Reshaping an antibody Fv against a bacterial four-helix bundle

The starting design was an antibody Fv seated against the helices and a connecting loop of a bacterial four-helix bundle protein. Every structure and outcome described here was computed, and none was measured in an assay.

Target: MQKSSFEDLQVLQLAEKLADMIWDIVISWSYFEKDTLGKQIIHSVDSIGANIAEGAGRHNYQNNQRFVKIARGSLHETKYWLKRAYSHKLMTNEQLNRLEPIINDLSPKLNAYLNYLDKAAKTQRKNDH

Starting Fv: VH: QVQLQQPGTDLVKPGASVKLSCKASGYTFTYYFYHWVKQRPGQGLEWIGNILHSFGIINQNEKFKNKATLTVDKSSSTAYMHLSSLTSEDSAVYYCAIDKNDALYWGQGTTLTVSS VL: DIVMTQSQKFMSTSVGDRVSVTCKASQNVKKRLAWYQQKPGQSPKALIYSASNRASGVPDRFTGSGSGTDFTLTISDVQSEDLTEYFCEQHMDTLYTFGGGTKLEIK

Computed backbone of the complex, before any changes:
């Protein structure tokens, strides 16, 4: 498999879109808000794409799967921090409404990708025998 | 096309409870805030609260804190408002609405009558 | 809570007139304000969002203006179907509030 093909992954494209939208929200916050909740949100949302990309750079399906599981965890963490930002009135209903379709498209696609990698990892282990 | 379906009427006795429903069709149910609004006859609009299921967010007017409970059943694409300890003051039209594009888009409302 | 005041509960007008309905917020709500029309026996319908943008299908005779605390819905060339009730609503924060409403009546 070509390593460069990871740029074409739907889950990576969605993760990057989510990260860019959240960047545009956070950049308008005050210094205190950026330095606290902003750091947490940016770190977690950027970790989604970073872990997808790192996993795709591995030629071993089991290692790839492990990083994509971390990416799924980072999506969950991002939702948690977005809820915290909302409770502090740093997010509007409109901003959350715009993020929702991306999050709800990304989540099942991450699960589908993990299912694919699980099957591929099992096939690879059999062939190594 | 987004449509919100509410039962037209409900008649209940004082002291009882009721669960008002708002069934969504024509879009993905969990993507929006769902709002509930009360309107007594000849009176204005009174916001009760909203819910965003996917984030577990509920915001509610303090006046209704001990009166109304907002929930969602994802499997039936239905938002619910439970009203407890009903009195004649609860007789009203209750609207559900979705929060879309910086405005509210309303169902037809349920007329609740609390009568002995 | 942000209190929304529509100081005129009733306004008299005639078909063909120009009328302005006002709404005042107790705090700065920027442009996070909507206007709704409600005909008797019907649910409210969105007219104006973000203070000045017409919702889909709303005639050009409806215009919204203002920002901050003072907002106006203007109806030019009033039609008979416009003789009904209008509400403003703010959503600056997580909590929503409505104005008390303004009914337009035949003069």
């Amino acid at each position: 498999m070509q390593k460069s093909s990871f740029e074409d992954l739907q889950v990576l494209q969605l993760a990057e879109k989510l990260a860019d939208m959240i960047w545009d929200i956070v950049i308008s916050w005050s210094y205190f808000e950026k330095d606290t909740l902003g750091k947490q949100i940016i770190h977690s949302v950027d970790s989604i794409g970073a872990n997808i990309a790192e996993g795709a750079g591995r030629h071993n399906y089991q290692n790839n799967q492990r990083f994509v599981k971390i990416a799924r965890g980072s999506l969950h963490e991002t939702k948690y921090w977005l809820k915290r930002a909302y409770s502090h009135k740093l997010m509007t209903n409109e901003q959350l409404n715009r993020l929702e379709p991306i999050i709800n498209d990304l989540s099942p696609k991450l699960n589908a990708y993990l299912n694919y990698l699980d099957k591929a990892a099992k096939t690879q282990r059999k062939n190594d025998h | 096309q987004v449509q919100l379906q509410q039962p037209g009427t409900d008649l209940v006795k004082p002291g009882a409870s009721v669960k008002l429903s708002c069934k969504a069709s024509g879009y993905t149910f969990t993507y929006y805030f769902y709002h509930w609004v009360k309107q007594r006859p000849g009176q204005g609009l009174e916001w009760i609260g909203n819910i965003l299921h996917s984030f577990g967010i509920i915001n509610q007017n303090e006046k209704f804190k001990n009166k109304a409970t907002l929930t969602v059943d994802k499997s039936s694409s239905t938002a619910y408002m439970h009203l407890s300890s009903l009195t004649s003051e609860d007789s009203a039209v209750y609207y559900c609405a979705i929060d879309k594009n910086d405005a509210l888009y309303w169902g037809q409302g349920t007329t609740l009558t609390v009568s002995s | 809570d942000i209190v929304m005041t529509q100081s005129q509960k009733f306004m008299s007008t005639s078909v063909g007139d120009r009328v302005s309905v006002t709404c005042k917020a107790s705090q700065n709500v920027k442009k996070r304000l909507a206007w709704y029309q409600q005909k008797p026996g019907q649910s409210p319908k969105a007219l104006i969002y973000s203070a000045s943008n017409r919702a889909s299908g709303v005639p050009d005779r409806f215009t919204g203006s203002g920002s901050g605390t003072d907002f106006t819905l203007t109806i030019s060339d009033v039609q008979s179907e416009d003789l009904t009730e209008y509400f403003c609503e703010q959503h600056m924060d997580t909590l929503y509030t409505f104005g008390g409403g303004t009914k337009l009546e035949i003069k």

Residues are numbered sequentially along each chain, without an antibody numbering scheme. Binder residues are called heavy or light, and all others belong to the target.

CDR-H2 supplied much of the interface. Heavy F55 lay against K79, L82, L96, E100 and I103, and the backbones of heavy F55 and G56 hydrogen-bonded to K83. Heavy L52 touched L96, heavy I57 leaned on K83 and Y86, and heavy N59 hydrogen-bonded to Y86. Heavy S54 bonded to E100 and, through a backbone hydrogen bond, to K79. From CDR-H1, heavy F33 covered Y86, N93 and L96, while heavy Y31 rested on P101 and N104.

Target N93 was hydrogen-bonded by both heavy D99 of CDR-H3 and light Y96 of CDR-L3. Heavy D99 also made a backbone hydrogen bond with N97, and heavy D102 sat near the like-charged E94. Light D93 and T94 reached K89 and Y86, respectively. This design was the first baseline, meaning the best design so far, on which each round was built and against which it was judged.

1. The variant with heavy Y31→G and heavy L52→W behaved in the prediction as a severely compromised binder. It could not be placed reliably on the target, so there were no new contacts to inspect. Glycine removed the ring that had rested on P101 and N104, and tryptophan may have been too bulky for the space beside L96, but either could have been responsible.

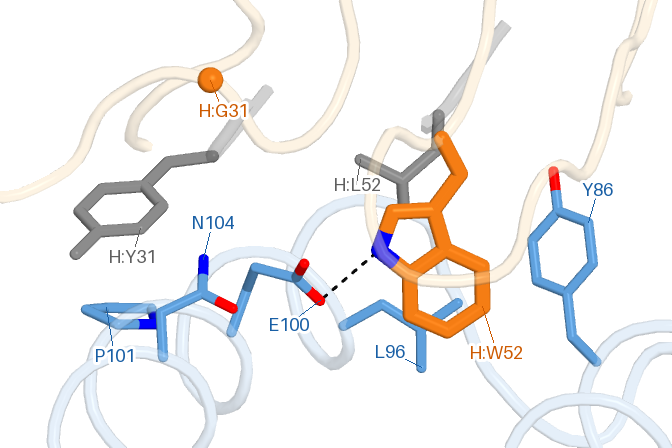
Heavy L52→W and Y31→G near target Y86, L96, E100, P101 and N104, with old side chains in gray, new ones in orange and target residues in blue. Dashes in these pictures mark polar contacts in a single prediction; the text follows the consensus of the predictions, so the two can differ.

2. The predicted effect of heavy F33→G with light Y96→F was strongly detrimental. Glycine gave up the aromatic cover over Y86, N93 and L96 and only grazed N97. Light F96 still lay against N93 but had no hydroxyl with which to bond to it. Heavy S54 gained contact with E100 and a hydrogen bond to N104, apparently poor compensation for disturbing the center of the site.

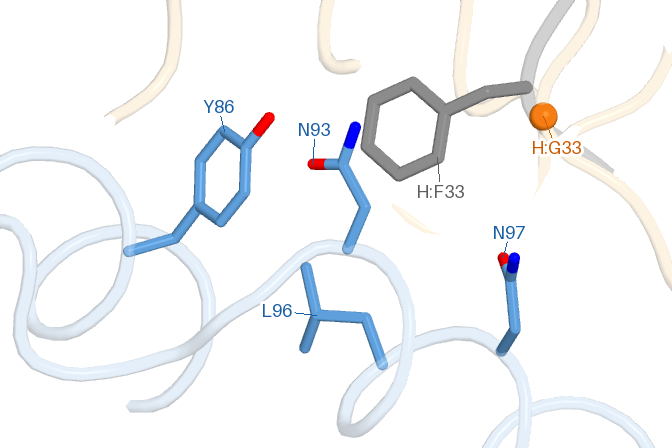
Heavy F33→G with target Y86, N93, L96 and N97.

3. Given heavy D102→N and light D93→E, the model expected essentially unaltered binding, and the baseline was kept. Asparagine removed the like-charge pairing with E94 and settled against that residue. Light E93, however, made no steady contact where the aspartate had met K89, and light T94 came away from Y86. A gain may have offset a loss, or these peripheral contacts may simply have mattered little.

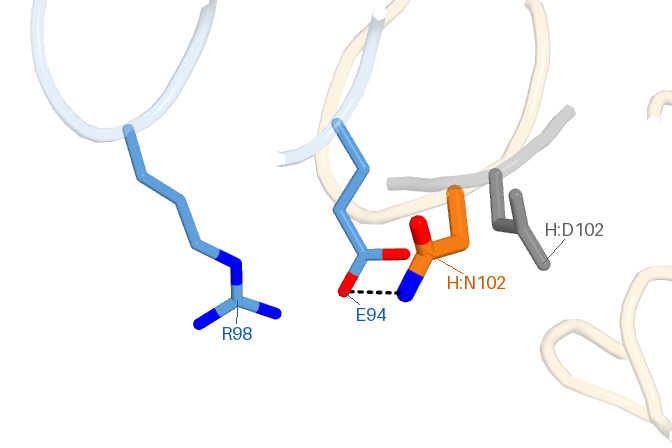
Heavy D102→N with target E94 and R98.

4. Versus the baseline, the combination of heavy N50→L, light R32→Y and light Y96→S was predicted to bind worse. Light Y32 made fuller contact with T92 than the arginine had, heavy F33 added N97, and heavy L50 remained marginal, brushing Y86 and N93. Light S96 lost the bond to N93, presumably because serine cannot carry its hydroxyl as far as tyrosine does. The heavy N59 bond to Y86 and the heavy I57 contact with K83 also disappeared.

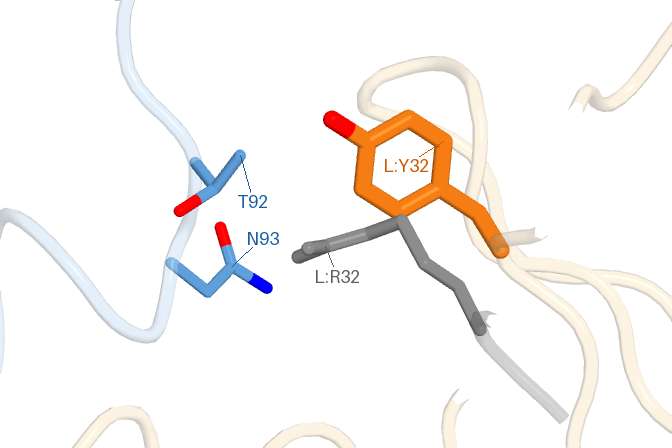
Light R32→Y with target T92 and N93.

5. The variant carrying heavy I57→L and heavy D102→Q lost predicted affinity. Leucine, which branches farther from the backbone than isoleucine, kept Y86 but let go of K83. Glutamine lay against E94 without the charge repulsion. Heavy 102 had now been neutralized twice without a net gain, suggesting that the repulsion was a minor liability, although neither round tested it alone.

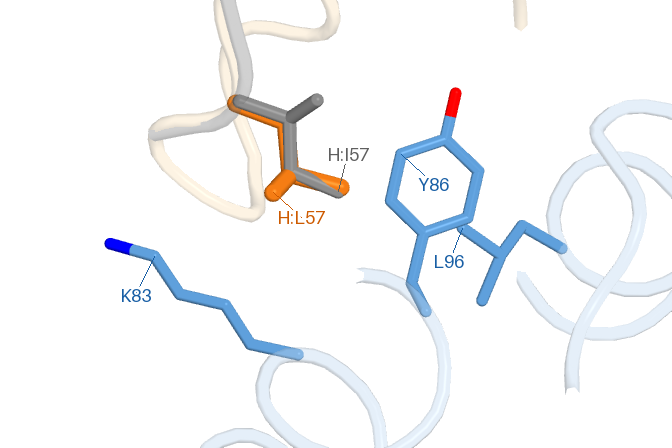
Heavy I57→L with target K83, Y86 and L96.

6. After heavy Y31→R, heavy Y32→H and light R32→K, the modelled interface was plausibly less stable. Heavy R31 kept P101 and traded N104 for a backbone hydrogen bond with E100. Heavy H32 only skimmed N97 and E100, and light K32 stayed as distant a partner of T92 as the arginine had been. Heavy S54 gained contact with E100, and heavy D99 gained a hydrogen bond to N97. These contacts did not explain the decline.

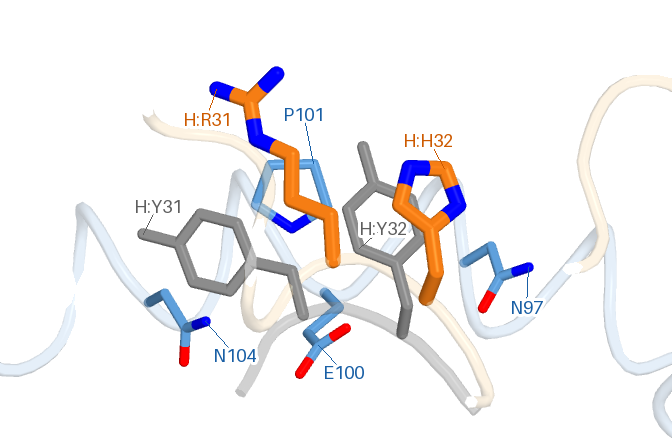
Heavy Y31→R and Y32→H with target N97, E100, P101 and N104.

7. The variant with heavy Y31→L and heavy Y32→F behaved as a binder equivalent to the baseline in the prediction, and was not carried forward. Leucine rested on E100 and P101 instead of P101 and N104, while phenylalanine, like the tyrosine before it, scarcely reached N97. Neither hydroxyl seemed essential, and this edge of the site evidently accepted an aliphatic side chain.

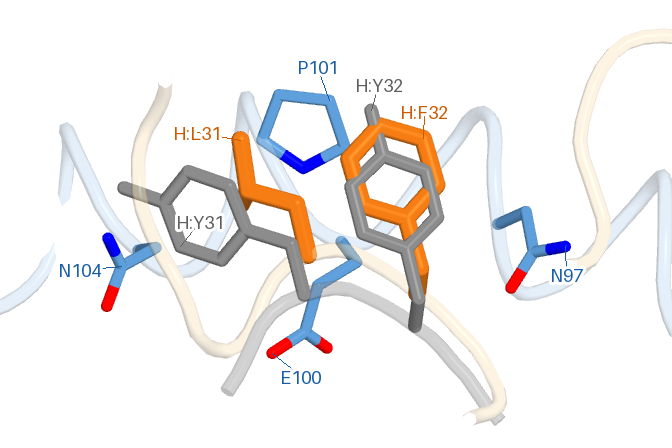
Heavy Y31→L and Y32→F with target N97, E100, P101 and N104.

8. The computed effect of heavy F55→L with heavy G56→H was detrimental. Leucine retained K79, L82 and L96 but lost E100, I103 and the backbone bond to K83. Histidine preserved the backbone bond that glycine had made with K83. Heavy I57 slipped off K83, while heavy D99 added a bond to N97. The likeliest reading was that leucine filled this largely hydrophobic patch less well than a phenyl ring, though the histidine may have contributed.

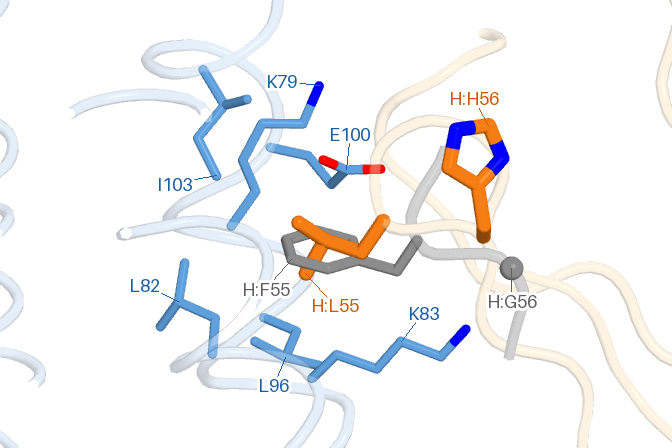
Heavy F55→L and G56→H with target K79, L82, K83, L96, E100 and I103.

9. Given heavy F33→Y, heavy D99→N and light Y96→F, the model expected greatly diminished binding and found no dependable pose. Each substitution looked conservative, but all involved residues that contacted N93. Together they added a hydroxyl at a packed position, neutralized one hydrogen-bonding partner and removed the hydroxyl from the other. I would infer that the surroundings of N93 were chemically exacting, without singling out any one change.

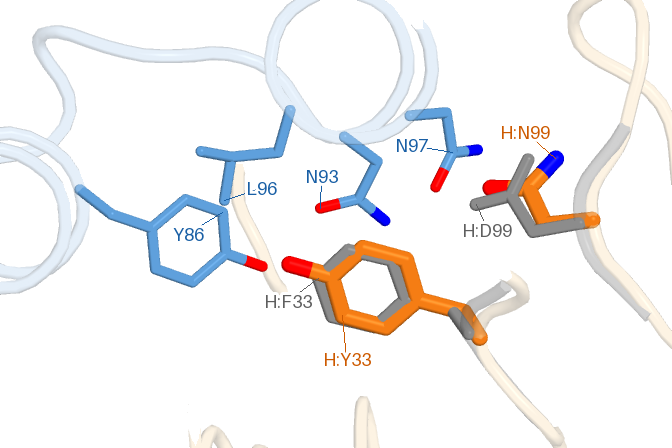
Heavy F33→Y and D99→N, laid onto the earlier design's pose, with target Y86, N93, L96 and N97.

10. Versus the baseline, heavy Y31→T, F55→M and N59→L together were predicted to bind worse. Threonine touched E100 in place of P101 and N104. Methionine held L82, L96 and E100 but lost K79, I103 and the backbone bond to K83, and heavy L52 left L96. Heavy L59 could only lean on Y86, whose hydrogen bond passed to heavy N50. As in round 8, a flexible nonaromatic side chain seemed an incomplete replacement for heavy F55.

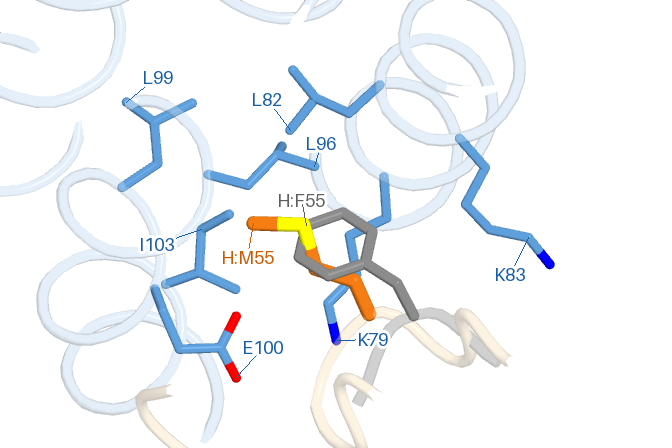
Heavy F55→M with target K79, L82, K83, L96, L99, E100 and I103.

11. The variant combining heavy Y31→G, L52→H and S54→R lost predicted affinity. Arginine made an attractive salt bridge with E100 and a hydrogen bond to N104, and heavy D102 came against E94. However, the backbone bond from heavy 54 to K79 was gone, histidine met E100 instead of L96, glycine hardly reached the target, and heavy I57 lost K83. An exposed salt bridge, competing with water, probably could not repay the lost nonpolar packing.

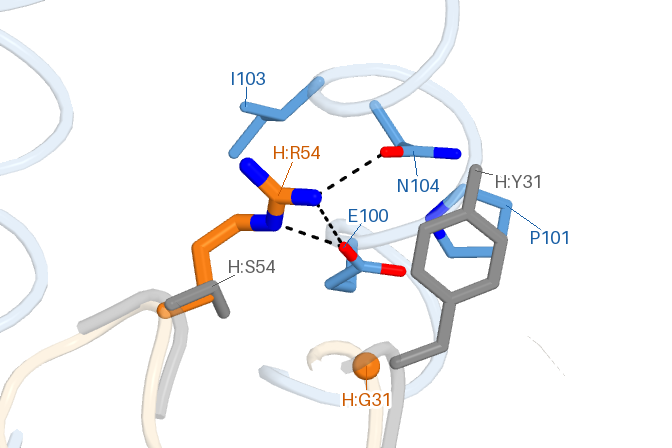
Heavy S54→R and Y31→G with target E100, P101, I103 and N104.

12. After heavy Y31→F and heavy N59→R, the modelled interface was plausibly as stable as before, so the baseline stood. Phenylalanine kept P101 and N104 and added E100. Arginine lay against Y86 without the asparagine's hydrogen bond, and light T94 lost its contact there. The bond from heavy 59 thus appeared dispensable, at least in this combination.

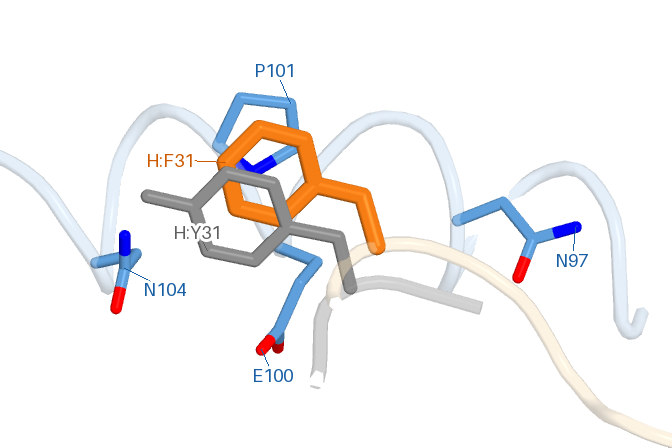
Heavy Y31→F with target N97, E100, P101 and N104.

13. The variant with heavy L52→F and heavy D99→E behaved in the prediction as an improved binder and became the new baseline. Phenylalanine kept L96 and extended to E100, which heavy S54 now also leaned on. Glutamate reproduced the aspartate's contacts, including the hydrogen bond to N93 and the backbone bond with N97. The phenyl ring may have filled space that leucine left open, or the longer acid may have improved the bonding geometry. Heavy I57 lost K83 here too, so that contact was not required for a predicted gain.

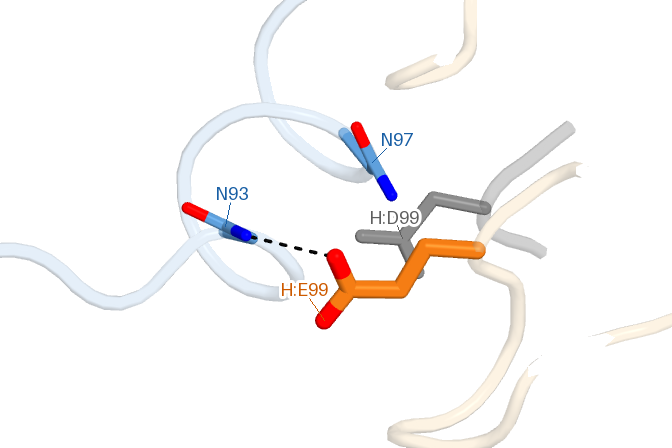
Heavy D99→E with target N93 and N97.

14. On this new baseline, the predicted effect of heavy F33→L with light T94→V was strongly detrimental, and no trustworthy pose emerged. Light T94 had by now been only grazing Y86, whereas heavy F33 spanned Y86, N93 and L96. Suspicion therefore fell mainly on the loss of the ring, in keeping with rounds 2 and 9, although heavy 33 was never changed alone.

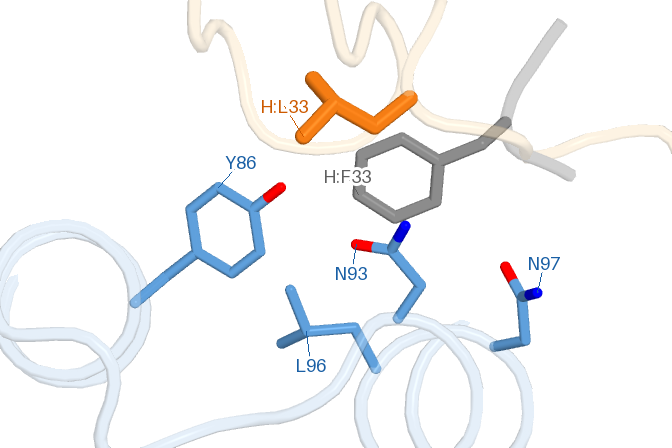
Heavy F33→L with target Y86, N93, L96 and N97.

15. Given heavy Y31→R, F52→L and E99→Q, the model expected sharply diminished binding. Arginine touched E100 and P101, just as the tyrosine did in this baseline, and glutamine kept the glutamate's contacts with N93 and N97. Leucine held L96 but withdrew from E100, while heavy F55 regained E100 and I103. Such modest shifts hardly explained so large a drop. A carboxylate is a stronger hydrogen-bond acceptor than an amide, so the lost charge at heavy 99 may have mattered, as it may have in round 9.

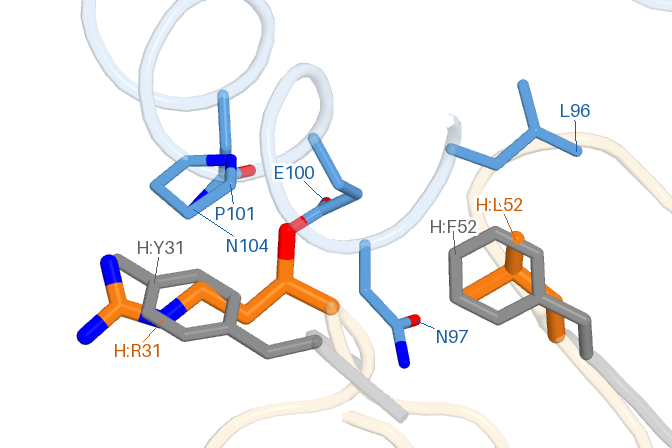
Heavy Y31→R and F52→L with target L96, N97, E100, P101 and N104.

16. Versus the baseline, the combination of heavy Y31→R, heavy G56→D and light T94→Y was predicted to bind better, and all three substitutions were kept. Where threonine had scarcely met Y86, light Y94 lay against Y86 and K89 and hydrogen-bonded to the backbones of Y86 and M91. Heavy D56 preserved the backbone bond with K83, and its charge may have suited that lysine. Heavy R31 touched only P101, while heavy T30 gained a hydrogen bond to E100. The tyrosine offered the clearest structural explanation, particularly as heavy R31 had also appeared in two weaker variants, but its contribution was not isolated.

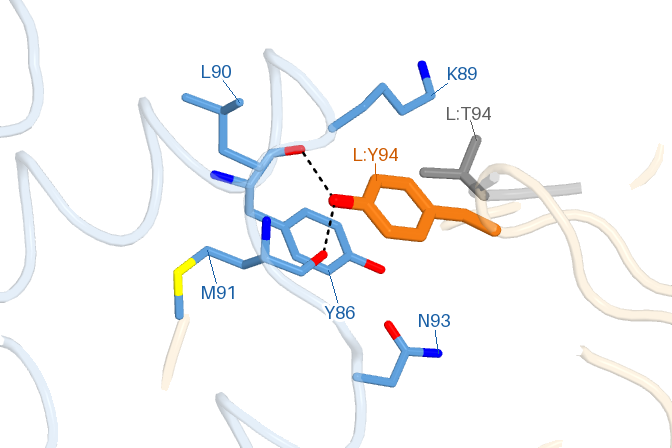
Light T94→Y with target Y86, K89, L90, M91 and N93.

The round 16 design was the best overall, with a confidently modelled interface and far better predicted binding than the start. It carried heavy L52→F and D99→E from round 13, together with heavy Y31→R, heavy G56→D and light T94→Y. In its model, heavy N101 also made a backbone hydrogen bond with E94.

Final Fv: VH: QVQLQQPGTDLVKPGASVKLSCKASGYTFTRYFYHWVKQRPGQGLEWIGNIFHSFDIINQNEKFKNKATLTVDKSSSTAYMHLSSLTSEDSAVYYCAIEKNDALYWGQGTTLTVSS VL: DIVMTQSQKFMSTSVGDRVSVTCKASQNVKKRLAWYQQKPGQSPKALIYSASNRASGVPDRFTGSGSGTDFTLTISDVQSEDLTEYFCEQHMDYLYTFGGGTKLEIK

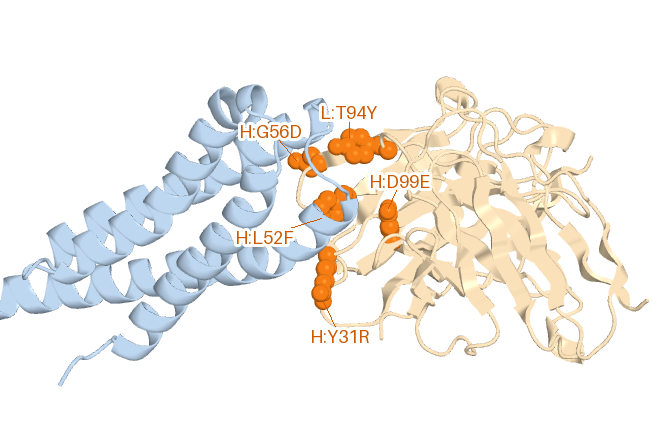
The whole final complex, with the target in pale blue, the binder in pale orange and the side chains that differ from the start as orange spheres.

Taken together, the predictions favored aromatic cover over the target's nonpolar surface: phenylalanine at heavy 33 for Y86, N93 and L96, at heavy 55 for K79, L82 and L96, and at heavy 52 for L96 and E100. Around N93 they favored an acid at heavy 99, glutamate in the best design, and tyrosine at light 96. At the end of the helix bearing Y86 and the loop beyond it, they favored a tyrosine at light 94, long enough both to pack and to reach the target's backbone. The best design also retained the CDR-H2 backbone bonds to K79 and K83, with serine at heavy 54 bonding to E100. Heavy 31, 32, 59 and 102 looked more permissive.

The changes to avoid, on these predictions, were replacing heavy F33 or F55, putting tryptophan or histidine at heavy 52, neutralizing heavy 99, and removing the tyrosine at light 96. All were tested alongside other substitutions, so each preference remains an inference. New polar contacts at the rim did not rescue predicted binding when the central packing was weakened.